# Substitutions in a minibinder for a phosphatidylethanolamine-binding protein

The target is a phosphatidylethanolamine-binding protein from unclassified Candidatus Dependentiae.

Target sequence: MELQIDAFTSNHKDEIPKKYTCDGEEQSPGLQWGDVPSNVKSFALVMEALDVPHRSNPLVLWVVYNIPGDVRKIATNTLPKEALVGTNDLGKIGYSGPCPKPGSKHERYHIVLFALDIKLDLVPGATEYDLTRAMKGHILDTGEEVAVHERCG

Starting binder: QRSIYRAMWIIVVLYIRIKLFSDDDSEKFRKAQDIYNRFLDLADSGDLDYEELERIRREMRRLLREFLREQRQ

Every structure and binding outcome here comes from computation, and nothing has been measured.

## Arg2Pro/Leu14Phe

In the binder's first helix, Arg2 rests against the target's His12 and forms a salt bridge with its Asp14, while Leu14 grazes the target's Glu144. Adding Arg2Pro/Leu14Phe should make binding much weaker. No reliable pose emerges, so contacts cannot tell us which substitution is responsible.

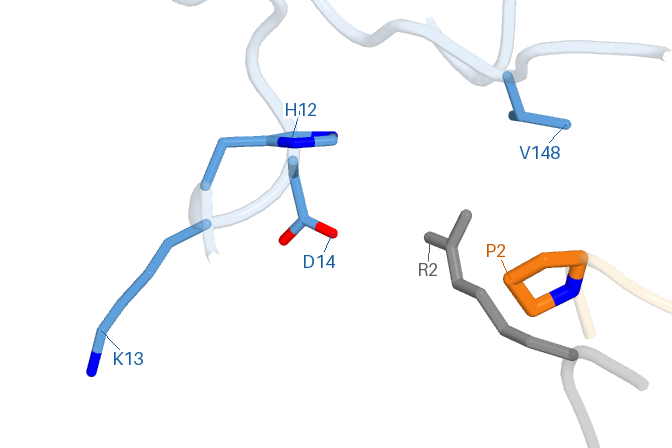
Arg2Pro near the target's His12, Lys13 and Asp14, with the old side chain gray, the new one orange and target residues blue. These views use one predicted model apiece and draw its polar contacts as dashes; the text counts only contacts that most of the models share.

## Leu14Phe

This design changes only the binder's Leu14, beside the target's Glu144. The interface after Leu14Phe is plausibly far less stable. Again there is no trustworthy pose, so phenylalanine alone could account for the previous result. Its rigid ring may not fit where leucine does.

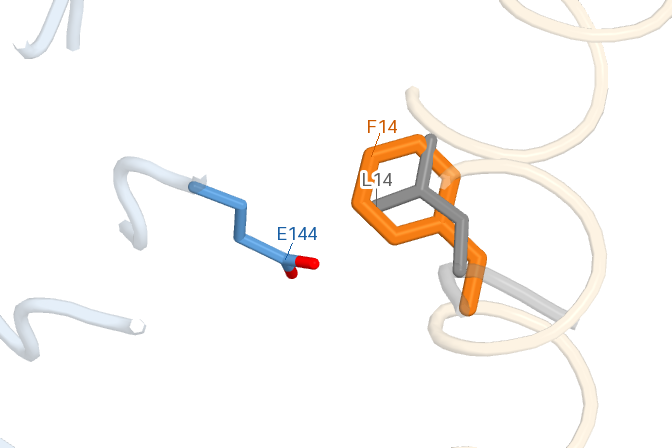
Leu14Phe beside the target's Glu144.

## Tyr5Arg/Leu20Lys

Neither Tyr5 nor Leu20, both in the binder's first helix, touches the target consistently. After Tyr5Arg/Leu20Lys, the predicted affinity is higher, making this the best design so far.

Arg5 forms a salt bridge with the target's Asp14, while Lys20 has no steady partner in this model. The binder's Trp9 also picks up the target's Val148, and its Val13 picks up Glu144 and Val146. The new charge pair is a likely contributor, though neither substitution is tested alone.

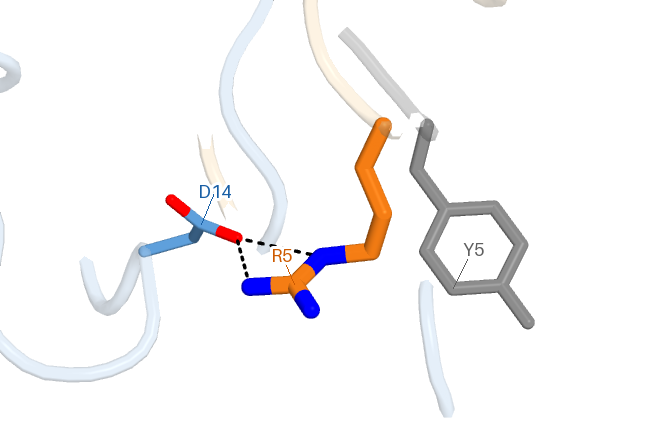
Tyr5Arg beside the target's Asp14.

## Arg2Tyr/Gln71Glu

The binder's Arg2 now lies against the target's Asn11, and Gln71, in the third helix, brushes the target's Lys136 and Gly137. Against the best design so far, Arg2Tyr/Gln71Glu loses on predicted affinity.

Tyr2 hydrogen-bonds to the backbone of the target's His12, and Glu71 leans on Lys136 without forming a salt bridge. These reasonable-looking contacts leave the loss unexplained.

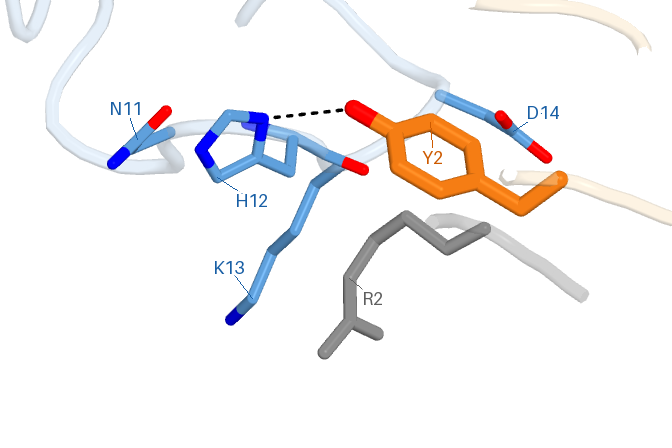
Arg2Tyr by the target's Asn11, His12, Lys13 and Asp14.

## Trp9Tyr

The binder's Trp9 sits on the target's Arg108, Val146 and Val148. Adding Trp9Tyr should make little difference to binding. Tyrosine covers the same residues, although the binder's Val13 loses touch with Val146. A smaller aromatic ring seems sufficient for this patch, but Trp9 stays.

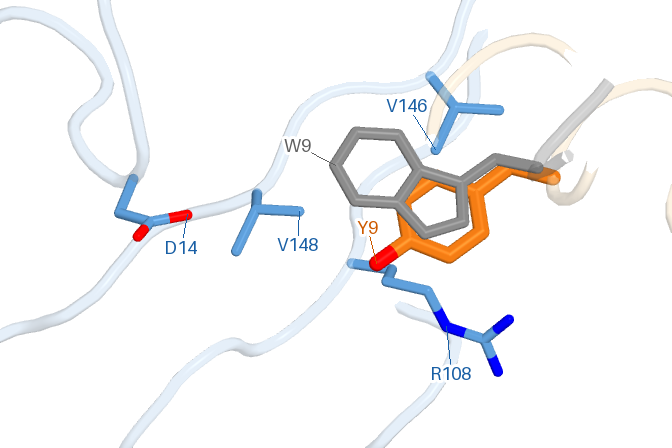
Trp9Tyr against the target's Arg108, Val146 and Val148.

## Arg2Glu

This substitution reverses the charge of the binder's Arg2, next to the target's Asn11. The interface after Arg2Glu is plausibly about as stable as before, and Arg2 is kept. Glu2 hydrogen-bonds to the backbone of the target's Asp14 but also approaches its negative charge, and the effects may cancel.

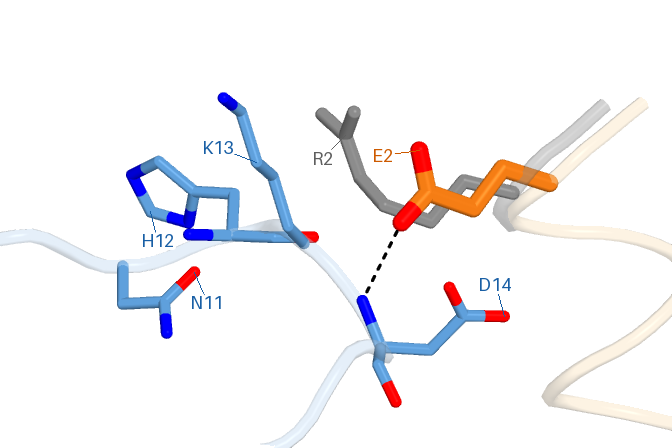
Arg2Glu near the target's Asn11 and Asp14.

## Arg2Glu/Arg72His

The same reversal beside the target's Asn11 is paired with a change at the end of the binder's third helix. There, Arg72 lies along the target's Gly137, His138 and Leu140 and hydrogen-bonds to the Ile139 backbone. After Arg2Glu/Arg72His, the predicted affinity is much lower.

Glu2 remains near the target's Asp14, and His72 touches the same loop as before but loses the hydrogen bond. Since Arg2Glu alone is neutral, suspicion falls on histidine, which may be too short to make that bond.

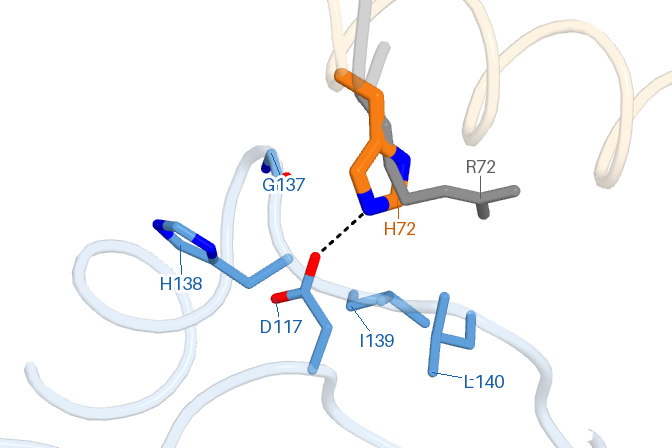
Arg72His along the target's Gly137, His138, Ile139 and Leu140.

## Arg65His

Arg65, in the binder's third helix, forms a salt bridge with the target's Asp141. Against the best design so far, Arg65His loses on predicted affinity. Histidine still hydrogen-bonds to Asp141, but it is mostly uncharged at neutral pH. New contacts elsewhere apparently cannot make up for the missing charge pair.

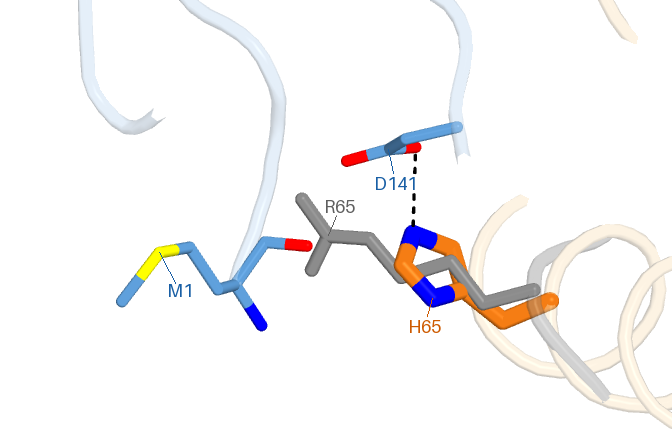
Arg65His near the target's Met1 and Asp141.

## Arg65Leu

Here leucine replaces the same binder arginine opposite the target's Asp141. Adding Arg65Leu should make binding much weaker. Leu65 only skims the target's Ile139, Asp141 and Thr142, and the binder shifts, pulling its Val13 off the target's Glu144 and Val146. The series suggests that Asp141 prefers a positive partner, gets less from a neutral hydrogen bond, and gets least from a hydrocarbon.

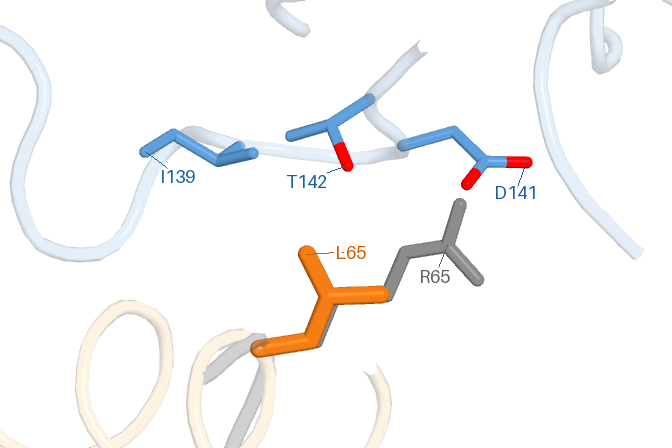
Arg65Leu near the target's Ile139, Asp141 and Thr142, with the old binder overlaid on the new pose.

## Val12Glu

Val12, in the binder's first helix, has no lasting contact with the target. The interface after Val12Glu is plausibly more stable, and this becomes the best design so far. Glu12 forms a salt bridge with the target's Arg108, which the binder's Trp9 already touches. The gain probably comes from giving that arginine a polar partner without sacrificing an existing contact.

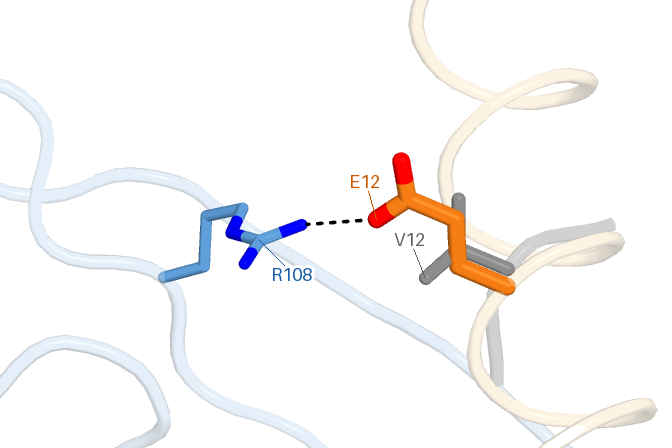
Val12Glu beside the target's Arg108.

## Ile10Val/Arg72Val

The binder's Ile10 rests on the target's Glu144 and Glu145, while Arg72 holds the loop around the target's Ile139. After Ile10Val/Arg72Val, the predicted affinity is far lower.

Val10 just grazes the target's Val146, and Val72 skims the loop with no backbone hydrogen bond. Either shortening could be costly, though the loss of that bond echoes Arg72His.

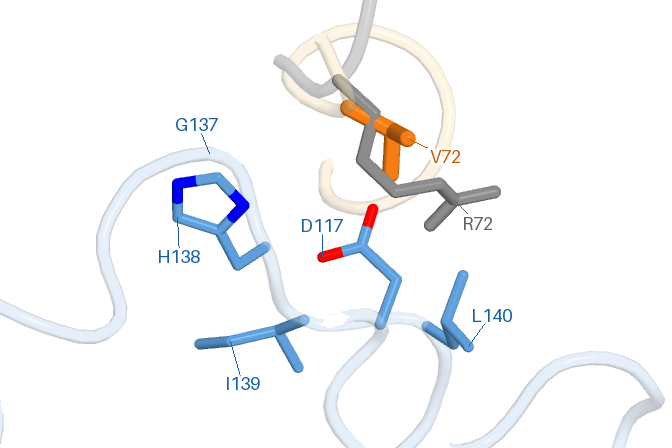
Arg72Val near the target's Asp117, Gly137, Ile139 and Leu140.

## Arg61Lys

Arg61, in the binder's third helix, hydrogen-bonds to the side chain and backbone of the target's Thr142. Against the best design so far, Arg61Lys wins on predicted affinity and takes its place.

Lys61 keeps those bonds, adds a salt bridge to the target's Asp141 and touches its Glu2. The binder's Arg57 also pairs with Glu2, and Arg65 bonds to the target's Met1 backbone. Lysine's compact tip may fit this acidic site better than arginine's broad one.

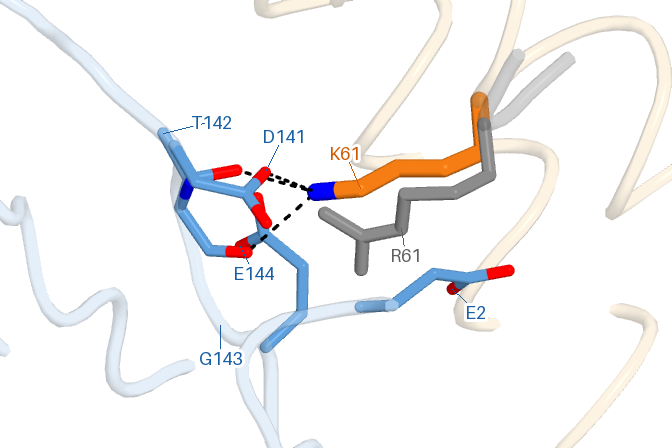
Arg61Lys among the target's Glu2, Asp141 and Thr142.

## Arg6Tyr/Glu12Gln

The binder's Arg6 pairs with the target's Glu145 and bonds to its Glu144 backbone, while Glu12 pairs with the target's Arg108. Adding Arg6Tyr/Glu12Gln should leave binding about the same, and neither is kept.

Tyr6 hydrogen-bonds to Glu145 and touches the target's Val146, Gln12 hydrogen-bonds to Arg108, and the binder's Arg2 takes over the Glu145 salt bridge. These replacements may offset the lost charge pairs.

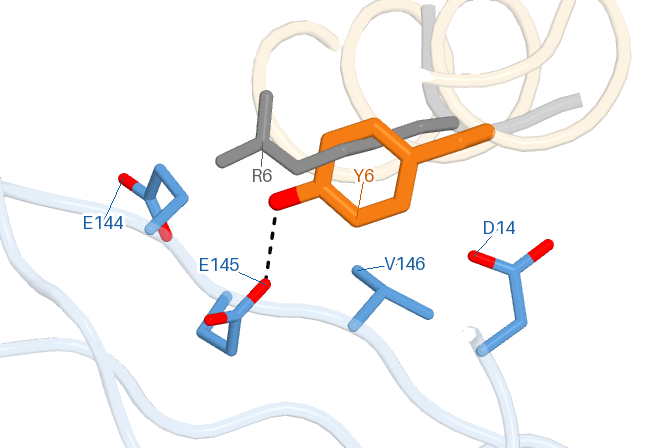
Arg6Tyr beside the target's Glu144, Glu145 and Val146.

## Arg2Tyr/Lys20Tyr

The binder's Arg2 currently touches the target's Lys13, and Lys20 now pairs with the target's Glu128 and rests on its Thr132. The interface after Arg2Tyr/Lys20Tyr is plausibly as stable as before, so both originals stay.

Tyr2 lies against the target's Lys13 and Asp14, while Tyr20 keeps Thr132 but gives up the salt bridge. Aromatic packing may compensate, or that bridge may contribute little.

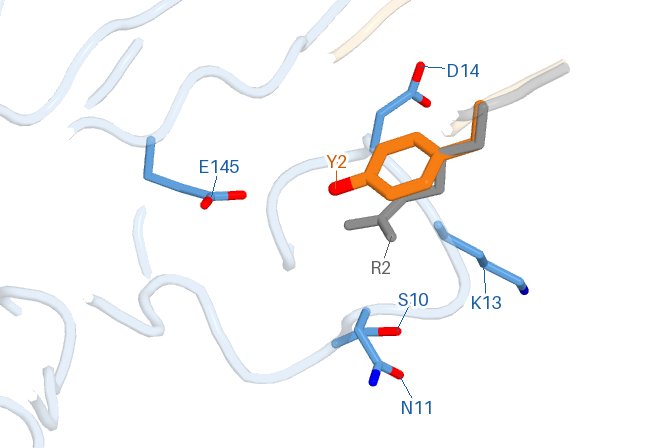
Arg2Tyr near the target's Lys13 and Asp14.

## Phe67Gly

Phe67, in the binder's third helix, makes no consistent contact with the target. After Phe67Gly, the predicted affinity is about the same, probably because glycine is equally uninvolved. Phe67 stays. Glycine generally destabilizes helices, so a tie in predicted binding need not mean an equally stable fold.

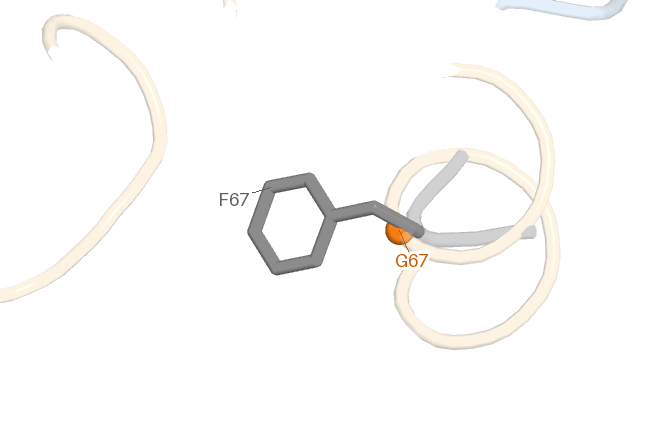
Phe67Gly, with no target residue close enough to draw.

## Glu12Arg/Gln71Ile

The binder's Glu12 forms its salt bridge with the target's Arg108, and Gln71 leans on the target's Lys136. Against the best design so far, Glu12Arg/Gln71Ile loses heavily on predicted affinity.

Arg12 puts a positive charge beside Arg108, while Ile71 touches the target's Gly137 instead of Lys136. Repulsion is the likeliest explanation, though isoleucine could share the cost.

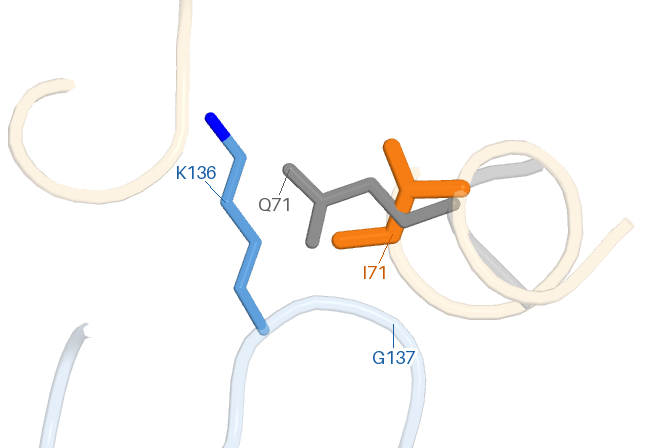
Gln71Ile beside the target's Lys136 and Gly137.

## What this target wants from a binder

The best design overall carries Tyr5Arg/Val12Glu/Leu20Lys/Arg61Lys and is predicted to bind far better than the starting one.

Final binder: QRSIRRAMWIIEVLYIRIKKFSDDDSEKFRKAQDIYNRFLDLADSGDLDYEELERIRREMKRLLREFLREQRQ

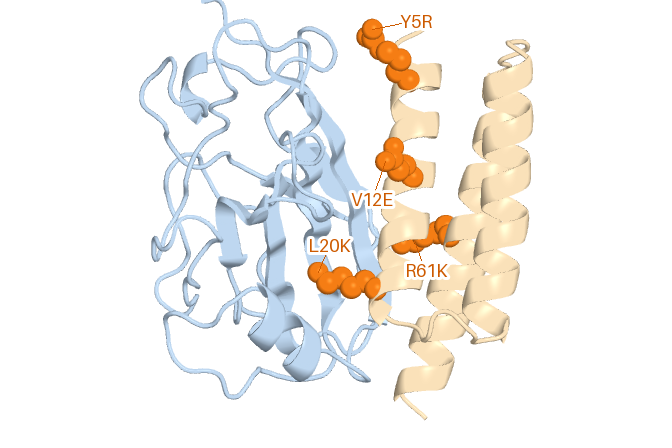
The final complex, with the target pale blue, the binder pale orange and the substituted side chains as orange spheres.

On the binder's third helix, the predictions favor lysine at 61 and arginine at 65, both pairing with the target's Asp141. They also favor arginine at 72, long enough to bond to the target's Ile139 backbone.

On the first helix, they favor an aromatic ring at 9 over the target's Arg108, Val146 and Val148, and glutamate, or perhaps glutamine, at 12 for Arg108. Arg5 supplies a partner for the target's Asp14, although its benefit is seen only together with Lys20. The binder's Val13, Arg17, Phe21 and Leu68 provide further packing but are never varied. Positions 2, 6 and 20 appear to accept some alternatives.

The predictions argue most clearly against phenylalanine at binder position 14 and against losing the charge at 65. With less certainty, since these changes come in pairs, they also disfavor shortening residue 72 and placing a positive charge at 12.